# Editing a nanobody against a DUF2267 domain-containing protein

The target is a DUF2267 domain-containing protein from the bacterial candidate phyla, possibly just one domain of it: MTPTKEQRWAMFEKLPKELKHAIFSEETAGAIEQIAQKNDLNNIQSSDLAKEIGDVLLGLLEPEVFEDRVTKKINEEVNHLIFLPVQAQLNQVYQIKKEQAQKQVWQKPVEKPAQENGSNDEEYPEKKEKTIDPYKETF

The starting binder is a nanobody (VHH) of 113 residues: QVQLQESGGGLVQPGGSLRLSCAASGTNIMFHVMGWYRQAPGKERELVASIGVFGFTKYAESVEGRFTISRDNVKNTLYLQMNSLKPEDTAMYYCRDDNTGSWGQGTQVTVSS

Folding the sequences together gives this model.
């Protein structure tokens, strides 16, 4: 299921500041350009690579899954230029995800279906978008 | 050689809208941090809006909710949609490629009743 623009912004807001910086940084952008050029990627391949790198930085795509989707050379370059400088923060993000997944498994009731749909009134979703997007899809 | 060419400026009444374009050549802006800046007479140039390689955007507080930055990677063109224009938005507007340091020549926006 593809995250909405609102969901991606929500993930961004929770990130450590070093990851937020990397996501906006011209150094990260330049590294992606260098990797794309060095590996002769066309514009479609480059767009796909950039999207997946962004998803790793947002906590939406595990680095191990990314590794399986790209060549060994690209994975080494992306890790060296982009992921290694923020490795501690990435480890923190993905460790929290693993702990939350483990908690859900341990807490699942067995006897009867849980009825607490946690439906705090705020199940959000179709709150009107305030972020404007009139011309182009955001990544 | 990188070239950025702005267009779409003009004279508009308060409350009106304009859409600025910045056509880029000699570089591929899909990989770059791109921005719109403005400079009013007697003032320093200021960032108006920025868009990163992953599509996240930042806006100056004075324009948030009224202006929208976007990018068309197929056309290699950056846009600024300006709605609800105010006289204080009057300025020369510049496109910038933060990765290359390149600037466009600017396009004038004048909001006057």
């Amino acid at each position: 299921m593809t995250p909405t623009k609102e969901q991606r912004w929500a993930m961004f807001e929770k990130l450590p500041k070093e990851l937020k910086h990397a996501i906006f940084s011209e150094e990260t952008a330049g590294a992606i350009e260098q990797i794309a050029q060095k590996n002769d990627l066309n514009n479609i391949q480059s767009s796909d690579l950039a999207k997946e790198i962004g998803d790793v930085l947002l906590g939406l795509l595990e680095p191990e899954v990314f590794e399986d989707r790209v060549t060994k050379k690209i994975n080494e370059e992306v890790n060296h230029l982009i992921f290694l400088p923020v490795q501690a923060q990435l480890n923190q993000v993905y460790q929290i995800k693993k702990e939350q997944a483990q908690k859900q498994v341990w807490q699942k009731p067995v006897e009867k279906p849980a009825q607490e749909n946690g439906s705090n009134d705020e199940e959000y979703p179709e709150k009107k978008e305030k972020t404007i997007d009139p011309y182009k899809e955001t990544f | 050689q990188v070239q950025l060419q702005e267009s779409g400026g003009g004279l508009v009444q308060p409350g009106g809208s304009l859409r600025l374009s910045c056509a880029a050549s000699g570089t591929n802006i899909m990989f770059h941090v791109m921005g719109w800046y403005r400079q009013a007479p007697g003032k320093e140039r200021e960032l108006v809006a920025s868009i990163g390689v992953f599509g996240f955007t930042k806006y100056a507080e004075s324009v948030e909710g009224r202006f929208t930055i976007s990018r068309d990677n197929v056309k290699n063109t950056l846009y600024l949609q300006m709605n609800s224009l105010k006289p204080e938005d009057t300025a020369m507007y510049y496109c910038r490629d933060d990765n290359t340091g390149s600037w466009g020549q600017g396009t004038q926006v004048t909001v006057s009743s």

The site is mostly helical. On the target, hydrophobic residues such as W9, F12, I23, F24, I32, L57 and L58 lie alongside charged R8, E26 and E33, while S25, P134 and Y135 sit in loops. The nanobody meets this surface mainly through its three CDR loops. Numbering is sequential along each chain and follows no antibody scheme.

All structures here are predicted, and each outcome comes from comparing modelled interfaces, with nothing measured. Every design is compared with the current lead, which at first is the starting nanobody.

## N to K at position 99

Changing N to K at position 99, in CDR3, makes predicted binding much weaker. The asparagine rests against target E26 and hydrogen-bonds to its backbone. Lysine only grazes E26, G30 and E33, and binder H32 also loses its hydrogen bond to target E33. Positive charge near glutamates apparently cannot replace a well-placed short amide.

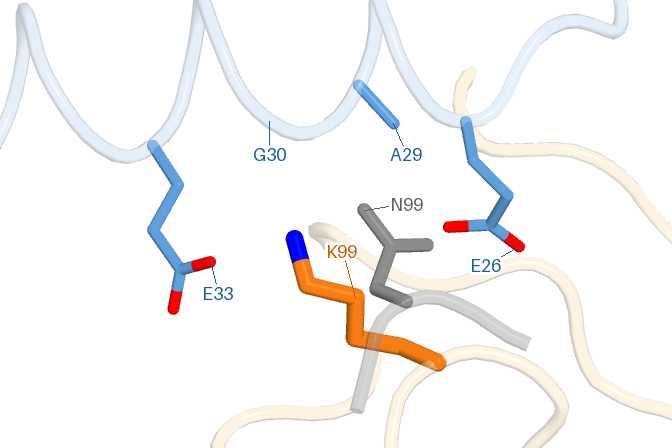
N to K at position 99 beside target E26, A29, G30 and E33, with the old side chain gray, the new one orange and target residues blue. In every panel, a dashed line is a polar contact in that particular model; the description keeps to bonds found in a majority of the models.

## F to M at position 54

With F to M at position 54, in CDR2, the design is a far poorer predicted binder. The ring lies against target I23, T28, I32, A50, I53, G54 and L57, a largely hydrophobic pocket. Methionine retains only I23, G54 and L57, suggesting that a slim, flexible chain cannot fill the same space.

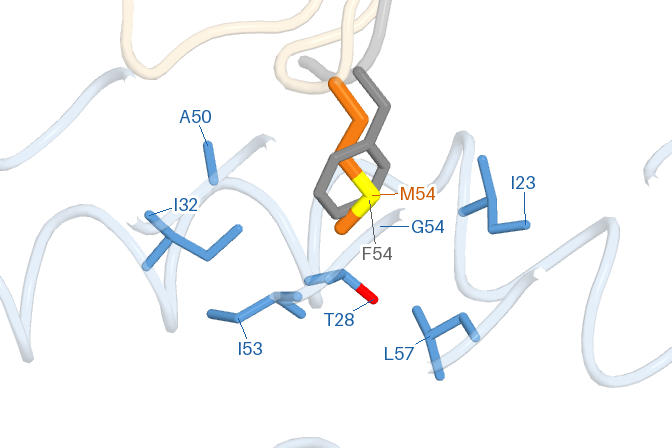
F to M at position 54 among target I23, T28, I32, A50, I53, G54 and L57.

## V to I at position 53

The edit V to I at position 53, in CDR2, leaves predicted binding essentially unchanged. Valine touches target A29, and the slightly longer isoleucine also reaches target I32 as the pose shifts. The extra methylene seems tolerated without adding anything, so the lead keeps valine.

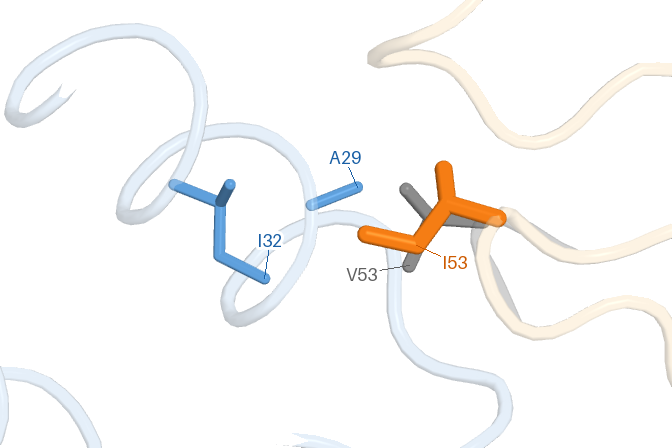
V to I at position 53 next to target A29 and I32.

## N to L at position 99

Substituting N to L at position 99 is computed to be strongly unfavorable. The variant cannot be placed on the target with confidence, so its contacts are unknown. Leucine is close to asparagine in shape but has no polar group, which points to the hydrogen bond with the target E26 backbone as the likely loss.

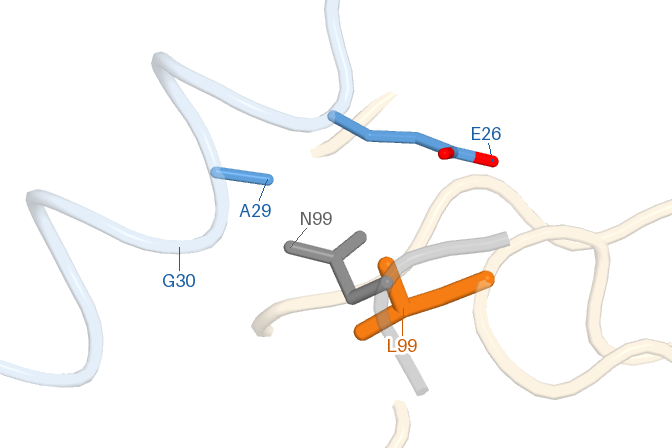
N to L at position 99 near target E26, A29 and G30.

## H to K at position 32

The design carrying H to K at position 32, in CDR1, comes out ahead in the prediction. The histidine's hydrogen bond to target E33 becomes a salt bridge, and the pose adjusts. Histidine is mostly uncharged at neutral pH, so lysine's full positive charge probably suits the carboxylate better. This design becomes the current lead, and K32 is carried forward.

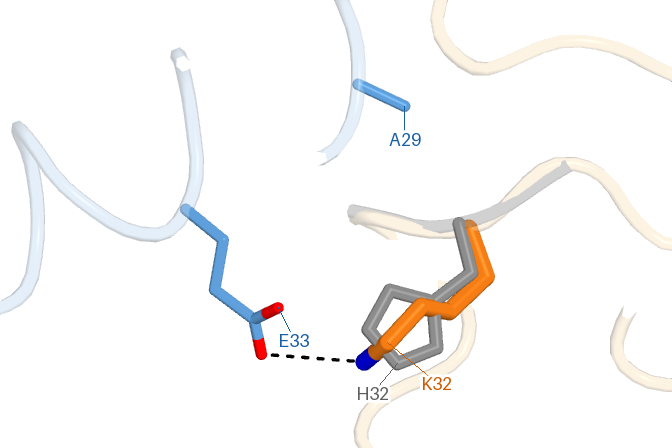
H to K at position 32 beside target A29 and E33.

## F to Y at position 54

Predicted binding is much weaker after F to Y at position 54. The ring gives up most of its hydrophobic partners, instead hydrogen-bonding to target R8 and D55 and lying against K51, G54, D55 and L58. The pose moves, and binder N28 loses its hydrogen bond to target N43. The original pocket probably has no place for a hydroxyl.

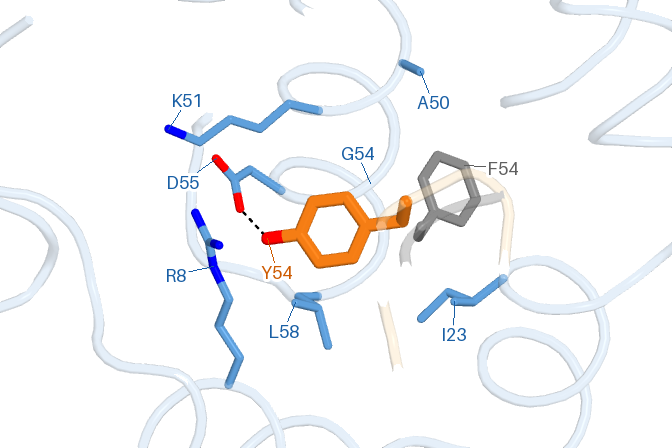
F to Y at position 54 with target R8, I23, A50, K51, G54, D55 and L58.

## F to D at position 56

Changing F to D at position 56, in CDR2, gives a far poorer predicted binder. Phenylalanine nestles among target R8, W9, F12, I23, F24 and L58. In a shifted pose, aspartate forms a salt bridge with R8 but loses the rest. That ion pair appears to be a poor trade for covering an aromatic patch.

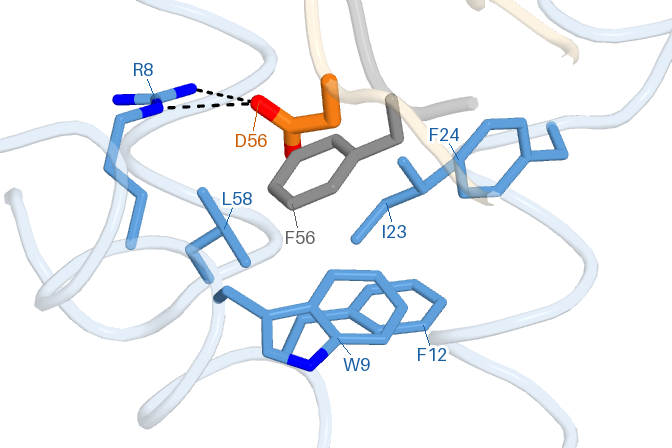
F to D at position 56 among target R8, W9, F12, I23, F24 and L58.

## F to A at position 31

With F to A at position 31, in CDR1, the design falls far behind in the prediction. The ring spans target I32, E33, A36 and S46, and without it no reliable pose emerges. A methyl group presumably cannot cover this helical surface, so the ring may help seat the whole nanobody.

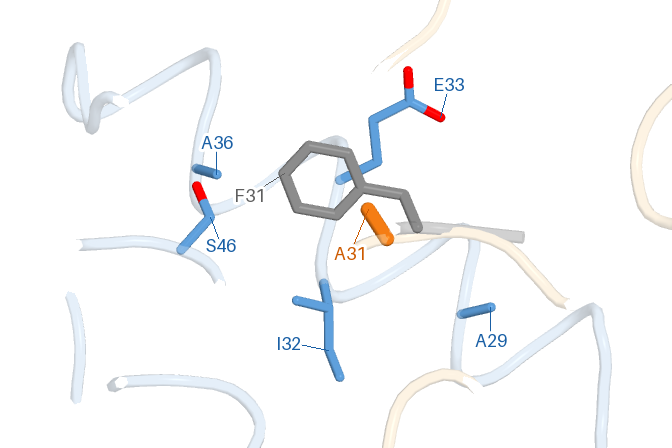
F to A at position 31 near target A29, I32, E33, A36 and S46.

## F to M at position 54, with K32 present

Made on the lead that carries K32, F to M at position 54 is a poorer predicted binder, though by less than before. The pose shifts, and methionine reaches target I53 as well as I23, G54 and L57. It still misses T28, I32 and A50, again suggesting an underfilled pocket.

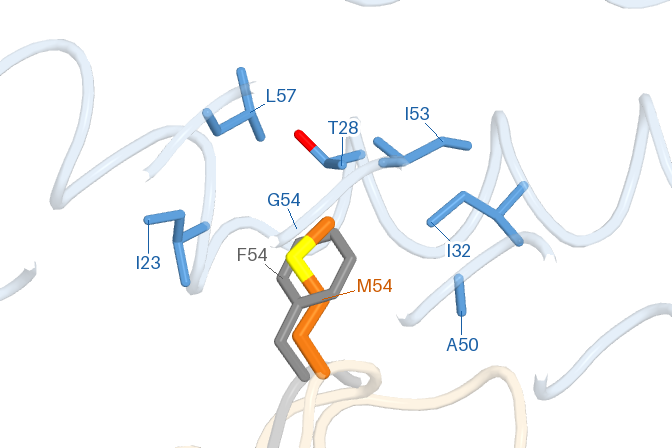
F to M at position 54 in the K32 design, with target I23, T28, I32, A50, I53, G54 and L57.

## F to L at position 56

The edit F to L at position 56 is computed to be highly unfavorable. Leucine keeps target R8, W9, F12 and F24 but no longer reaches I23 or L58. The pose changes, and binder D98 loses contact with target E26. Taken with the aspartate result, this suggests the patch needs the breadth of a ring as well as hydrophobicity.

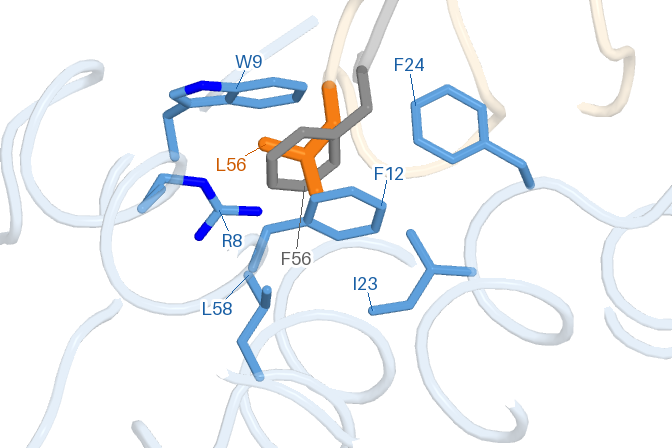
F to L at position 56 among target R8, W9, F12, I23, F24 and L58.

## D to G at position 98

After D to G at position 98, in CDR3, predicted binding is stronger. In the lead, the aspartate presses against target E26, bringing like charges together. Glycine hardly meets E26, and the pose shifts. Relief of repulsion is the likeliest explanation, although added loop flexibility could contribute. This design, with K32 and G98, becomes the current lead.

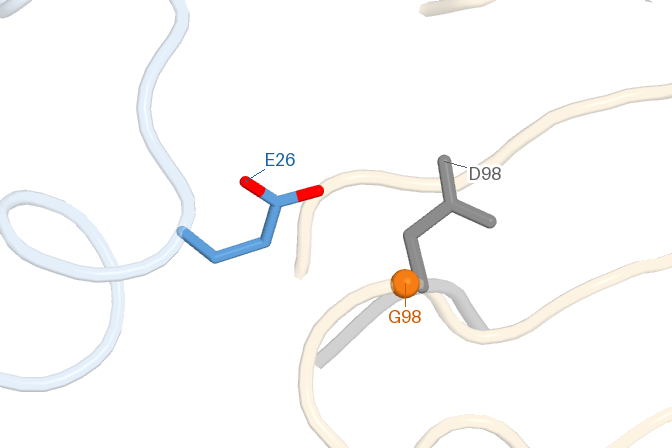
D to G at position 98 beside target E26.

## G to I at position 52

Replacing G to I at position 52, in CDR2, leaves the design well behind in the prediction. Glycine has no consistent target contact, while isoleucine touches target I23 and F24 in a shifted pose. These contacts alone do not explain the loss. The added bulk may disturb binder F54 and F56, which use the same surface.

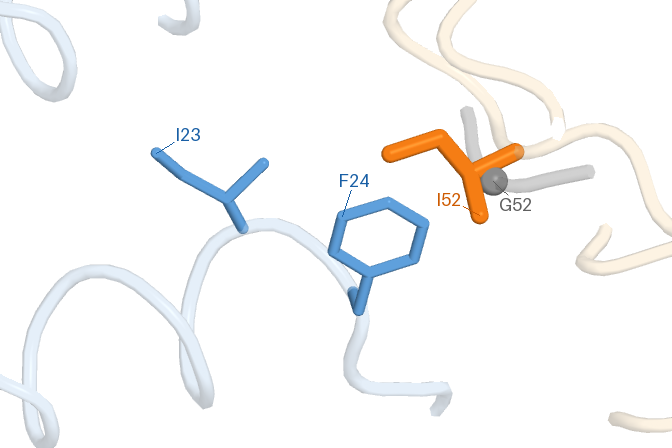
G to I at position 52 next to target I23 and F24.

## V to H at position 53

The edit V to H at position 53 makes a much poorer predicted binder. In the current lead, valine touches both A29 and I32 of the target, whereas the histidine variant has no dependable pose. A larger, polar ring is plausibly a bad match for this small nonpolar spot.

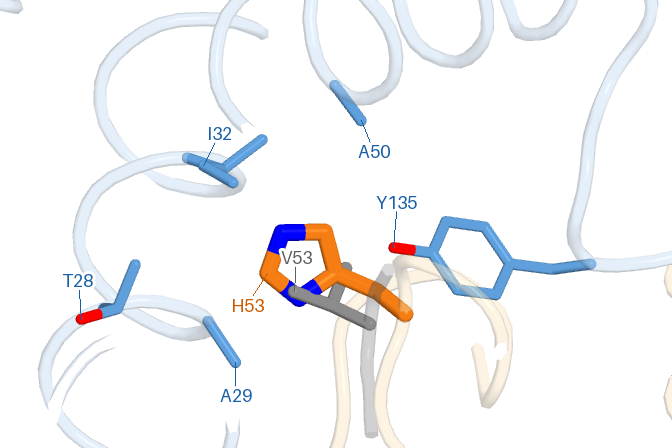
V to H at position 53, with the variant laid onto the earlier design's pose, near target T28, A29, I32, A50 and Y135.

## M to T at position 30

Predicted binding is far weaker with M to T at position 30, in CDR1. Methionine lies along target N43, S46 and S47, while threonine merely brushes S47 and the pose moves. Although these neighbors are polar, the longer side chain's reach seems to matter more than a hydroxyl.

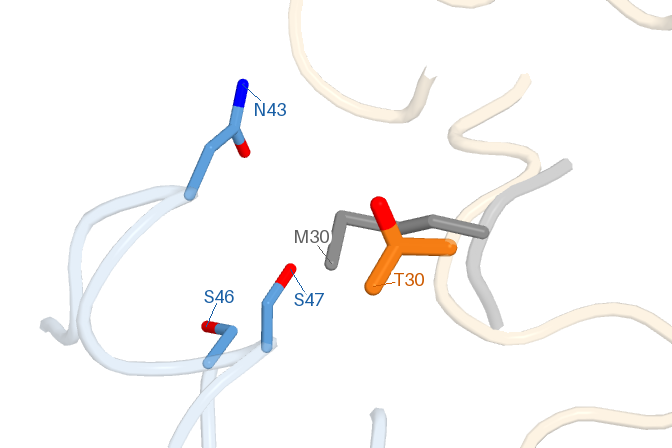
M to T at position 30 beside target N43, S46 and S47.

## V to A at position 53

Going from V to A at position 53 is computed to be very unfavorable. The prediction finds no convincing placement for the variant. Alanine lacks valine's branching methyl groups, so it may fail to reach target A29 and I32 or to support the loop's shape.

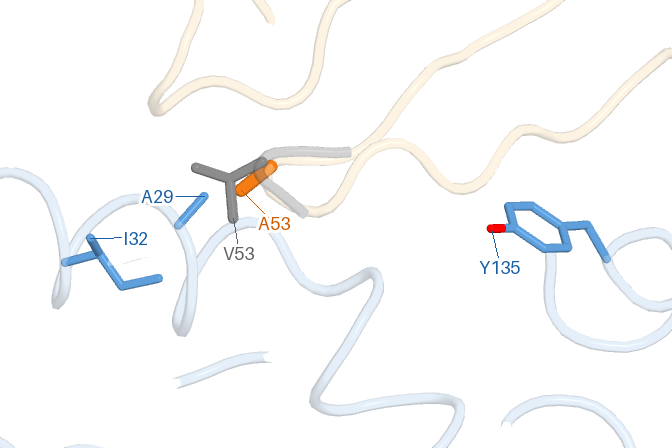
V to A at position 53 near target A29, I32 and Y135.

## V to L at position 53

With V to L at position 53, the design comes out far behind in the prediction. Leucine still touches target A29 and I32, in a shifted pose, so the contacts do not account for the drop. Valine and the tolerated isoleucine both branch at the beta carbon, unlike leucine, alanine and histidine. That shape may be what the position needs.

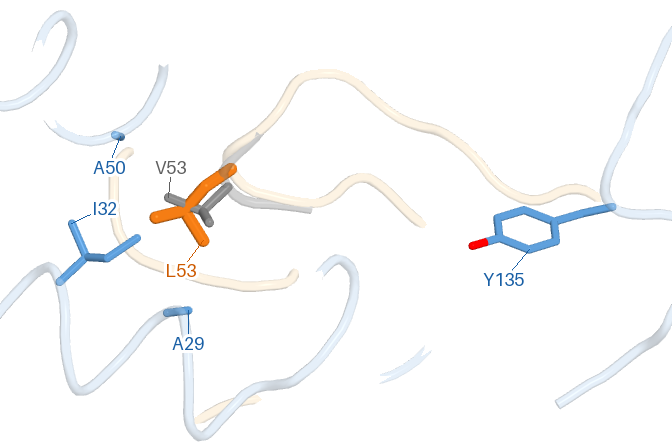
V to L at position 53 with target A29, I32, A50 and Y135.

## N to Y at position 99

Changing N to Y at position 99 leaves predicted binding much weaker. Tyrosine only skims target E26, the backbone hydrogen bond is gone and the pose shifts. Together with lysine and leucine, it suggests that this position needs a polar group at asparagine's short reach.

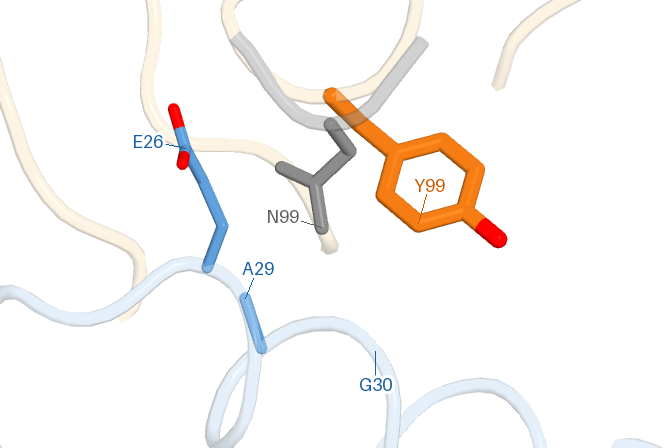
N to Y at position 99 near target E26, A29 and G30.

## G to L at position 55

The design with G to L at position 55, in CDR2, is a far poorer predicted binder. Glycine lightly touches target P134, while leucine finds no lasting partner and the pose changes. So small a contact hardly explains the result. Glycine may permit a backbone turn that positions binder F54 and F56 on either side.

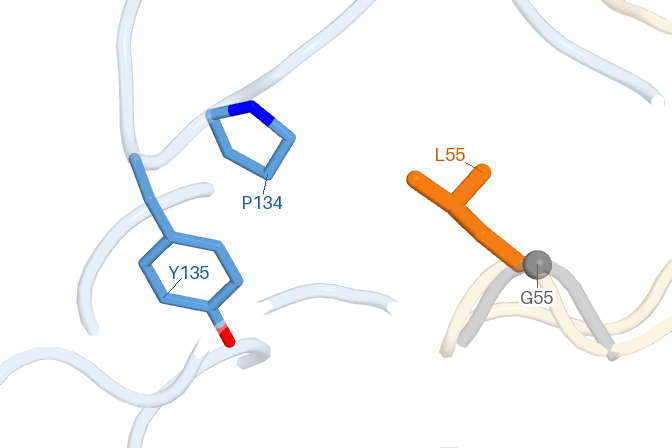
G to L at position 55 near target P134 and Y135.

## The best design

The best design combines H to K at position 32 with D to G at position 98: QVQLQESGGGLVQPGGSLRLSCAASGTNIMFKVMGWYRQAPGKERELVASIGVFGFTKYAESVEGRFTISRDNVKNTLYLQMNSLKPEDTAMYYCRDGNTGSWGQGTQVTVSS

It is a far better predicted binder than the starting nanobody, and its interface is modelled with confidence. Each edit was computed to be favorable when made as a single step, and both change the charge facing a target glutamate.

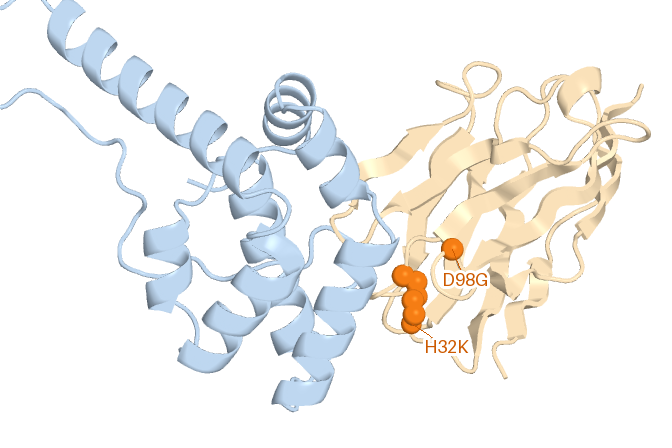
The whole final complex, with the target pale blue, the binder pale orange and the side chains that differ from the start as orange spheres.

## What this target wants from a binder

The predictions favor an interface carried by phenylalanines. Binder F54 fills the pocket around target I23, I32 and L57, binder F56 covers the patch around W9, F12 and F24, and binder F31 lies across I32, E33 and A36. Around them, the models prefer a beta-branched hydrophobic residue at binder position 53, methionine's reach at 30, and glycine at 52 and 55. Binder V33, K58 and framework R71 also touch target E26, F24 and Y135, respectively, but their importance is untested.

At the acidic part of the site, the predictions favor lysine at binder position 32 to pair with target E33, glycine over aspartate at 98 beside target E26, and asparagine at 99 to hydrogen-bond with the E26 backbone.

They argue against shrinking the aromatic side chains, adding polarity at 54 or 56, putting bulk on the CDR2 glycines, and placing negative charge next to target E26. A new salt bridge or hydrogen bond is not predicted to help when it costs the hydrophobic packing already there.